# Mutating a nanobody against ribosomal protein uL29

The nanobody covers a mostly helical surface of large ribosomal subunit protein uL29 from Berkelbacteria bacterium, where exposed phenylalanines lie beside a short loop and charged side chains. All structures and binding outcomes here are computed, with none measured experimentally.

Target sequence: MSQSNKFLTSIRKYDPKKLTEEIGKRNEAIRTLRFDLGFGTVSSLKDLRVARRELAQLKTVLKEKSLAETK

Starting nanobody: QVQLQESGGGLVQAGGSLRLSCAASGNISGITRTGWYRQAPGKERELVASILGDSETNYADSVKGRFTISRDNAKNTVYLQMNSLKPEDTAVYYCAAIQKYRLPGSPGLLDATLYWGQGTQVTVSS

Backbone model:
């Protein structure tokens, strides 16, 4: 199992409020990691790629739950 | 919840030296890279130098060979030794620090926060 599959399985258990909080955390982390790259921390590139992937997955799951709850 | 306090700024003649200090306090667990930005009037804030741990450094080209960044972990303080100062070094110098924690659950998930100090003025007269 890929690590993204494990993450996706875990976040599907979250309610929309929790998903929104986790999205906010990734947006903040991405902004800070971009700064840290400019600061000279090249290893932040790997962390940035992971944060962007997780952000996309969170947004996808939130959209799926919003569609299922909207009538 | 990290406070950064700069000190050591002032007025100095061209060719002179100053040493800036950045002391970190509060919940300092997880601070990784700390460094200095500067902002001259009417200009954007620009990187001067940063240090990760006690040895991995990064310098702007304009300061290489003149400035040296170092860290005293016992005092949670980062220093910028500025030698051979030029009028173009005149700016407000800001300390900045990155705090990182790895959160449980997801591989690679990182909680990262950027902190700024209030700045210290450095003025280099010709």
């Amino acid at each position: 199992m890929s690590q993204s599959n494990k993450f996706l399985t875990s976040i599907r258990k979250y309610d929309p409020k929790k998903l929104t909080e986790e999205i906010g955390k990734r947006n903040e982390a991405i902004r800070t990691l971009r700064f840290d790259l400019g600061f000279g921390t090249v290893s932040s590139l790997k962390d940035l790629r992971v944060a962007r992937r997780e952000l996309a997955q969170l947004k996808t799951v939130l959209k799926e739950k919003s569609l299922a709850e909207t009538k | 919840q990290v406070q950064l306090q700069e000190s050591g700024g002032g007025l100095v003649q061209a060719g002179g030296s100053l040493r800036l200090s950045c002391a970190a306090s509060g919940n300092i667990s997880g601070i990784t890279r700390t460094g200095w930005y500067r902002q001259a009037p009417g200009k954007e804030r620009e990187l001067v130098a940063s240090i990760l741990g006690d040895s991995e450094t990064n310098y702007a080209d304009s300061v290489k060979g003149r400035f040296t960044i170092s860290r005293d972990n016992a005092k949670n303080t980062v220093y910028l030794q500025m030698n051979s100062l030029k009028p173009e070094d005149t700016a407000v110098y800001y300390c900045a620090a990155i705090q990182k924690y790895r959160l449980p659950g997801s591989p690679g998930l990182l909680d990262a926060t950027l902190y700024w100090g209030q700045g210290t003025q450095v003025t280099v007269s010709s």

Numbering is sequential along each chain, without an antibody scheme. Residues belong to the binder unless labelled as the target's.

At the start, Y37, L47, A96, I98, L114 and W116 form a hydrophobic surface against target F35 and F39. R33, S50 and N58 hydrogen-bond to the target's F39–T41 stretch, while K100 and R102 pair with target D36 and D47, respectively. This design is the first baseline, the running best from which each variant is made and against which it is judged.

## E56D

With E56D in CDR2, computed binding goes up. The glutamate only grazes target G40, and the shorter aspartate makes no lasting contact. However, R33 gains a hydrogen bond to the target G40 backbone, so the benefit may be indirect. This variant becomes the baseline.

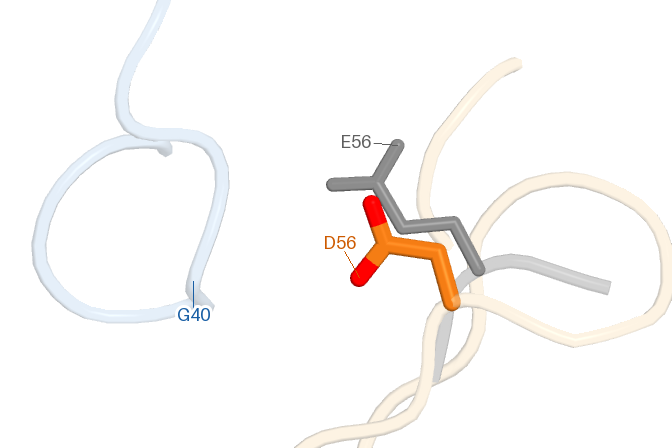
E56D near target G40, with the old side chain gray, the new one orange and target residues blue. These views use one predicted model apiece and draw its polar contacts as dashes; the discussion ignores those that don't recur across predictions.

## G35W and K100W

G35W in CDR1 with K100W in CDR3 is predicted to bind far more weakly, and the baseline stands. The variant cannot be placed reliably on the target. In the baseline, K100 bonds to target D36 and S44, and G35 lies just against target F39. Lost charge pairing and crowding are both plausible causes.

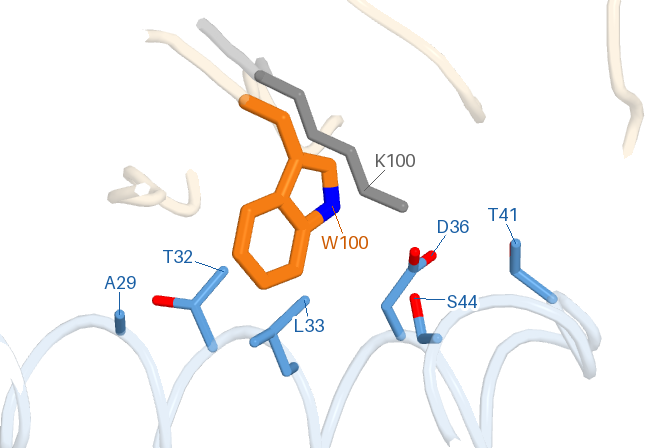
K100W laid onto the baseline pose, near target T32, D36 and S44.

## P104L and P107G

The CDR3 mutations P104L and P107G lower computed binding and are dropped. Position 104 has no stable target contact either way, and glycine loses only a faint touch on target E54. The contacts explain little, though removing both prolines may loosen the loop.

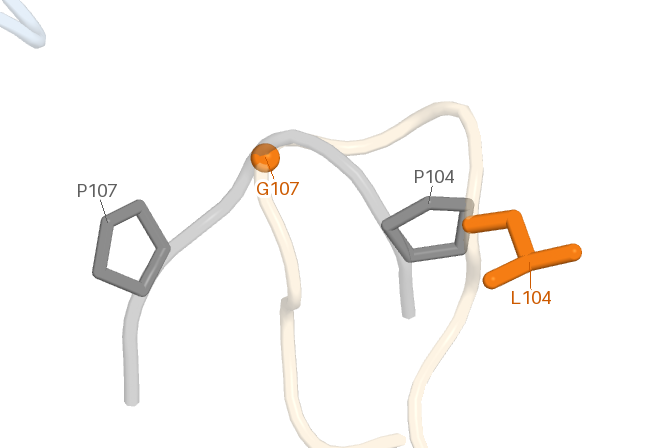
P104L and P107G, with the old binder laid onto the new pose and no target residue close enough to draw.

## T34W and L110H

Computed binding falls steeply with T34W in CDR1 and L110H in CDR3, so neither is kept. Beforehand, T34 brushes target F39 and L110 rests against target D47. The variant has no dependable modelled placement, leaving the responsible mutation unknown.

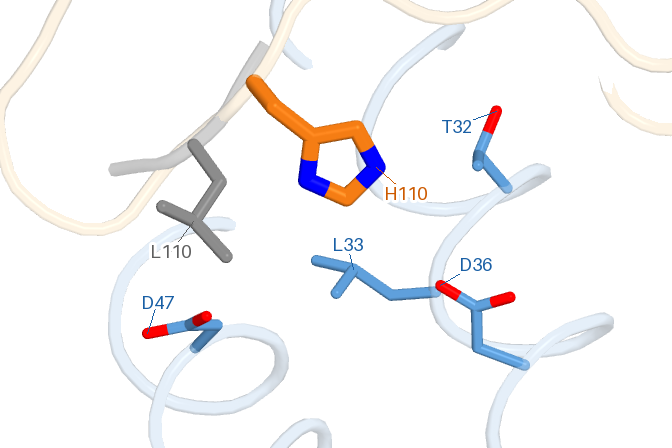
L110H among target T32, L33, D36 and D47.

## A112V and T113K

A112V and T113K, both in CDR3, give a variant predicted to bind more tightly, which becomes the baseline. Valine retains alanine's contact with target T32 and L33, although the backbone hydrogen bond to target T32 disappears. Position 113 only skims that threonine before and after. Valine may fill the space against the helix better, but the two mutations are not separated.

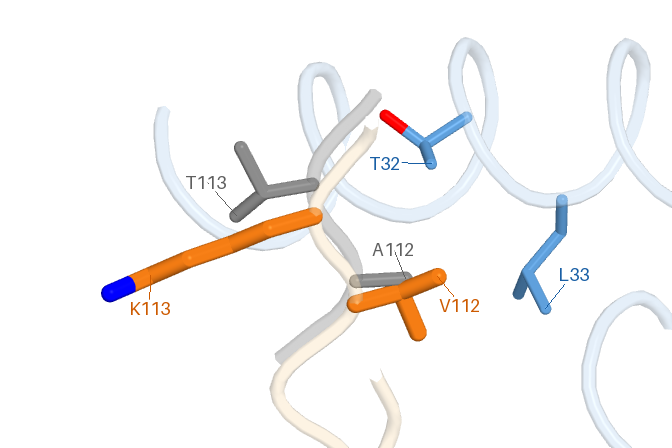
A112V and T113K beside target T32 and L33.

## R33T and P107G

Together, R33T in CDR1 and P107G send computed binding sharply down and are discarded. T33 hydrogen-bonds to target D36 and T41 but lacks arginine's hold on target G40, and G107 gives up target F7. A96 and I98 also lose target F39 and F35, respectively. New hydrogen bonds from S106 to target E22, K25 and R26 apparently cannot compensate.

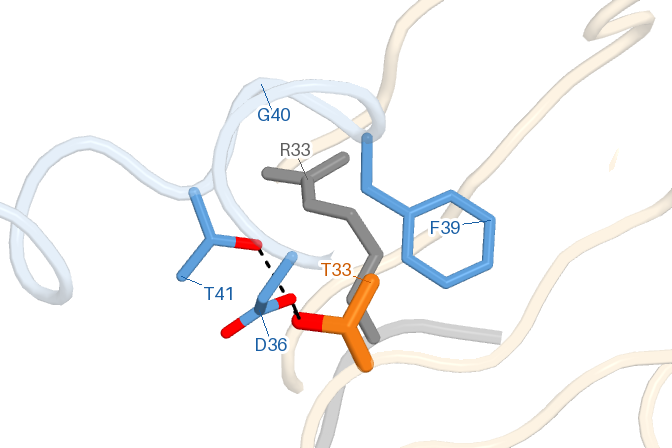
R33T with target D36, F39, G40 and T41.

## R33T and Y101N

Pairing R33T with Y101N in CDR3 also gives much weaker predicted binding, leaving the baseline unchanged. Neither residue at 101 steadily contacts the target. T33 again lacks the contact with target G40, I98 leaves target F35, and R102 loses target D47. As the mutation shared with the previous variant, R33T is the likelier cause.

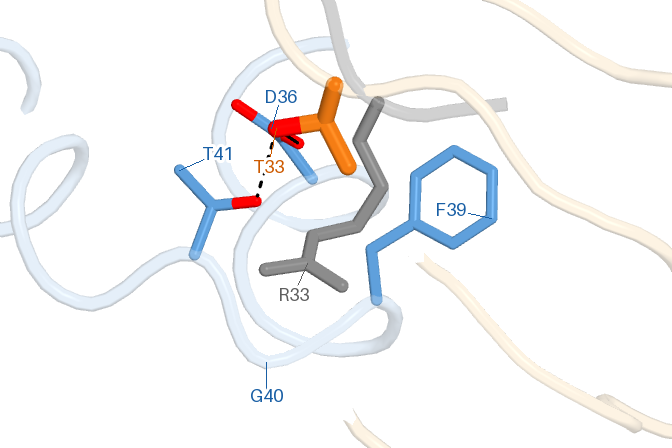
R33T beside target D36 and the F39–T41 stretch.

## S106A and P107K

S106A with P107K in CDR3 is predicted to bind much more weakly and is set aside. Alanine loses a marginal contact with target S10. Proline had leaned on target F7, whereas lysine merely brushes target V50. A compact, rigid ring may suit this aromatic patch better than a flexible charged chain.

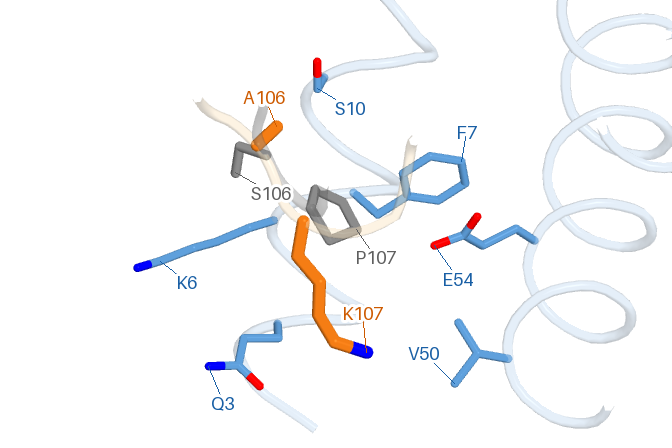
S106A and P107K near target F7, S10, V50 and E54.

## D54P

D54P in CDR2 leaves computed binding essentially unchanged and is not adopted. Neither side chain holds a target contact, which fits a tolerant position. A96 loses its contact with target F39 at no evident cost.

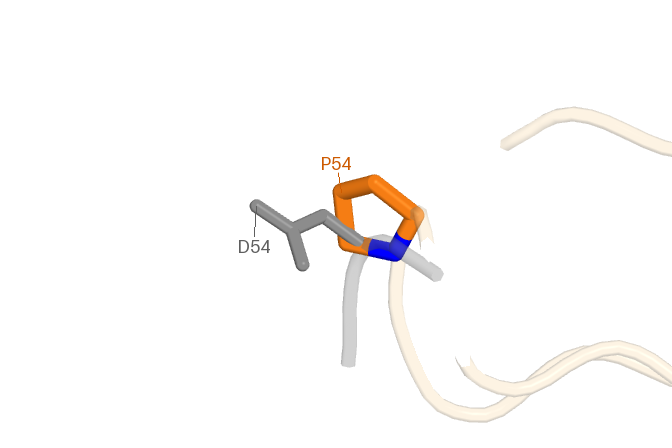
D54P, with no target residue near enough to draw.

## R33G and L52F

With R33G and the CDR2 mutation L52F, computed binding drops far below the baseline, which stays. No trustworthy complex emerges. L52 had no regular target partner, while glycine removes the side chain gripping target F39, G40 and T41. That loss probably matters, though F52 could contribute.

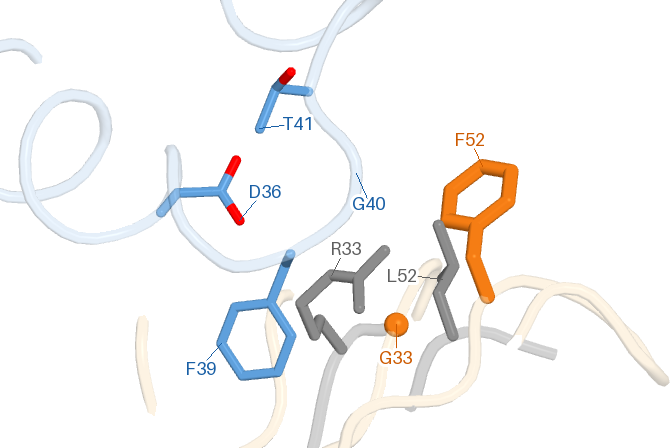
R33G and L52F near target D36, F39, G40 and T41.

## Y101N and L109A

Computed binding rises greatly with Y101N and L109A in CDR3, and both carry forward. L109 had rested on target R26, whereas A109 hydrogen-bonds through its backbone to target E54. S106 also bonds to that glutamate, and L103 settles against target K25 and R26. Position 101 still lacks a stable contact, and R102 loses its salt bridge to target D47. The smaller residue at 109 may let the loop reseat, although N101 could help.

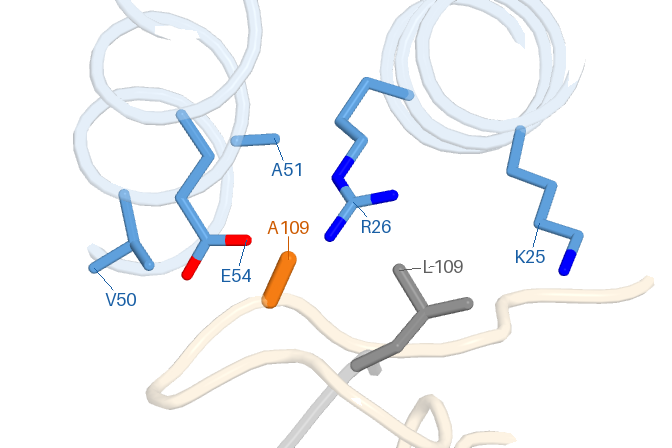
L109A among target K25, R26, V50, A51 and E54.

## L103I and L114M

The CDR3 pair L103I and L114M cuts computed binding heavily and is rejected. Methionine preserves the contact with target F35, but isoleucine loses target K25 and R26. S106 also releases target E54, and P107 leaves target F7 and E54. Branching nearer the backbone at 103 may unseat this part of the loop.

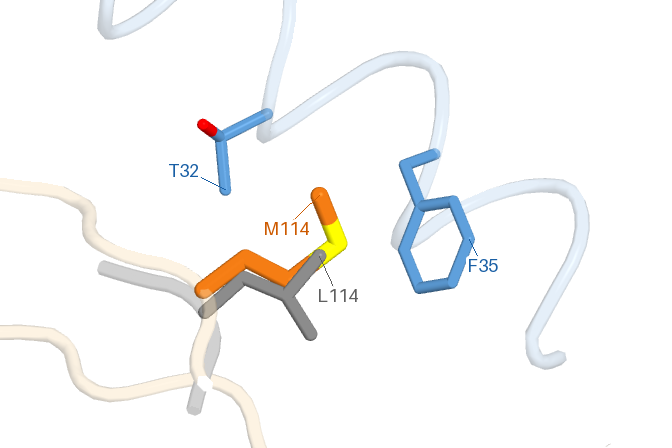
L114M beside target T32 and F35.

## G35P and S106D

The variant carrying G35P and S106D is predicted to bind far more weakly and goes no further. D106 loses serine's hydrogen bond to target E54, which may repel it, and only grazes target S10 and Y14. P35 presses more closely on target F39 than glycine does, while R33 trades its hold on target G40 for a salt bridge to target D36. Either disturbance could account for the decline.

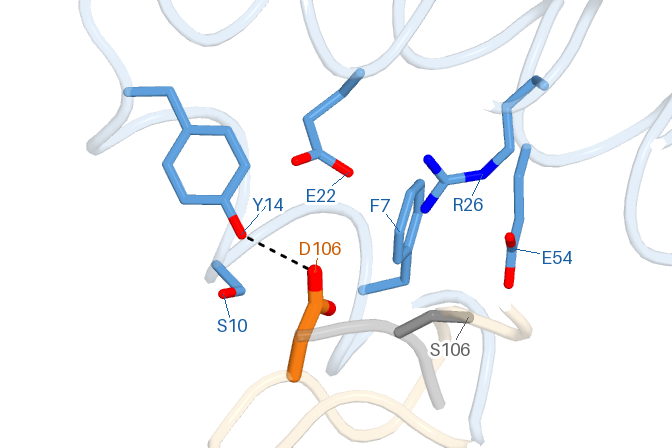
S106D near target S10, Y14, R26 and E54.

## D54P and A109L

Computed binding goes down with D54P and A109L, so the baseline holds. P54 has no steady partner. Leucine returns to target R26, L103 loses target K25 and R26, and S106 loses target E54. Since D54P alone was about neutral earlier, this suggests that alanine at 109 supplies at least part of the gain seen with Y101N and L109A.

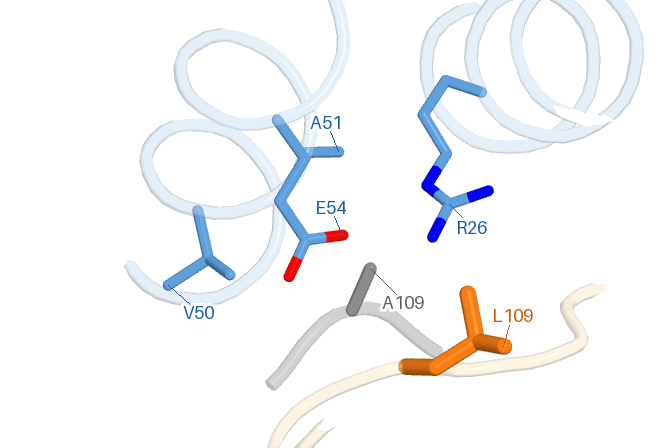
A109L with target R26, V50, A51 and E54.

## S106G and V112I

S106G and V112I weaken predicted binding and are not retained. Isoleucine meets target A29, T32 and L33 as valine does. Glycine forfeits the hydrogen bond to target E54, P107 loses that residue too, and L103 leaves target K25 and R26. Although L110 gains target L33, the pattern suggests a loop less well anchored without serine.

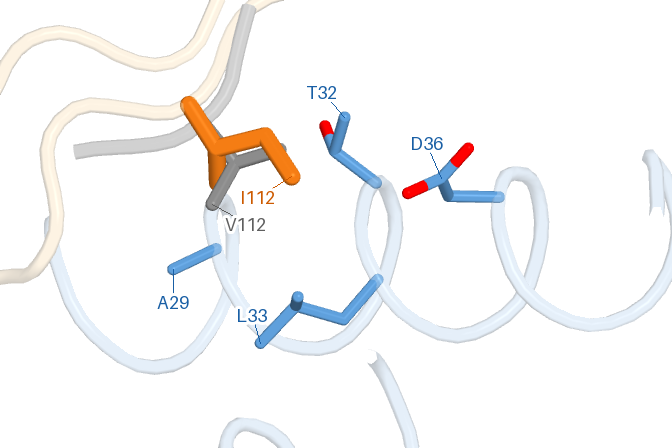
V112I against target A29, T32, L33 and D36.

## R33K and T34E

A large fall in computed binding follows R33K and T34E in CDR1, and the baseline remains. Lysine pairs with target D36 and keeps target T41 but loses target F39 and G40. E34 has no lasting contact, while S50 loses target F39 and N58 loses target G40. Positive charge alone may be insufficient at 33, though E34 could share the blame.

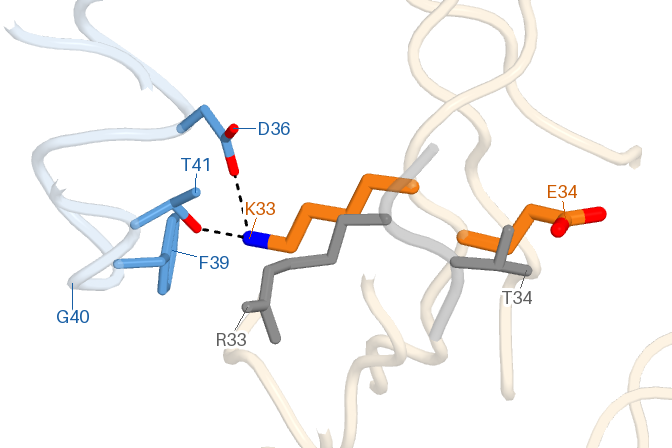
R33K and T34E near target D36, F39, G40 and T41.

## G35W and V112Y

G35W combined with V112Y is predicted to bind far more weakly, and neither is kept. The variant's position on the target is uncertain. Large aromatic rings replace small residues beside target F39 and target A29, T32 and L33, so crowding at either site is plausible.

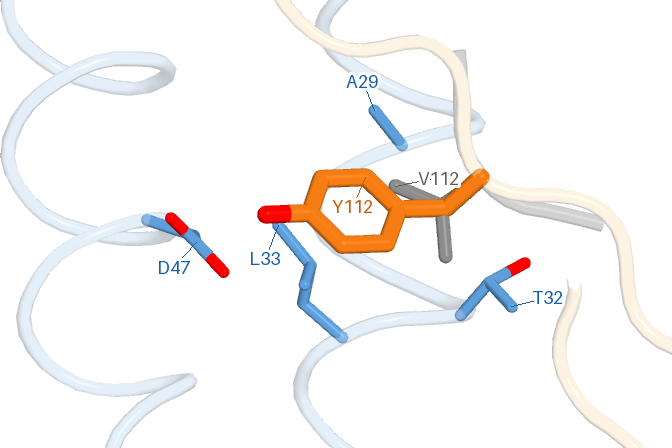
V112Y laid onto the baseline pose, near target A29, T32, L33 and D47.

## E56D, Y101N, L109A, A112V and T113K together

The best design carries these five mutations. Its interface is modelled with confidence, and it is predicted to bind far more tightly than the starting nanobody.

Final sequence: QVQLQESGGGLVQAGGSLRLSCAASGNISGITRTGWYRQAPGKERELVASILGDSDTNYADSVKGRFTISRDNAKNTVYLQMNSLKPEDTAVYYCAAIQKNRLPGSPGALDVKLYWGQGTQVTVSS

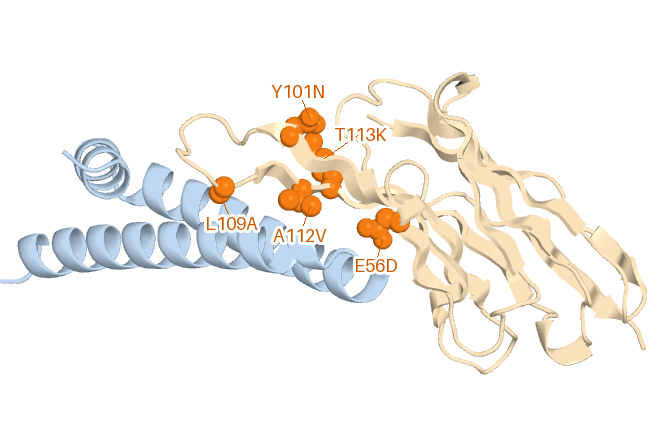
The final complex, with the target pale blue, the binder pale orange and side chains changed from the start as orange spheres.

The predictions favor a binder that surrounds target F35 and F39 with hydrophobic side chains, here Y37, L47, A96, I98, L114 and W116, though most of these are never varied. Beside them, arginine at 33 holds target F39–T41, supported by hydrogen bonds from S50 and N58. Lysine at 100 complements target D36 and D47, and aspartate is preferred to glutamate at 56.

Along the target's helices, the favored CDR3 places leucine at 103 against target K25 and R26, proline at 107 against target F7, and valine at 112 against target A29, T32 and L33. Target E54 takes hydrogen bonds from S106 and the backbones of G108 and A109, an arrangement that a small side chain at 109 appears to permit.

The predictions argue against replacing R33, putting tryptophan or proline at 35, adding large aromatics at 34, 100 or 112, and disturbing L103, S106 or P107. These cautions all come from paired mutations, so they are firmest where different pairings agree, at positions 33, 35, 106 and 107.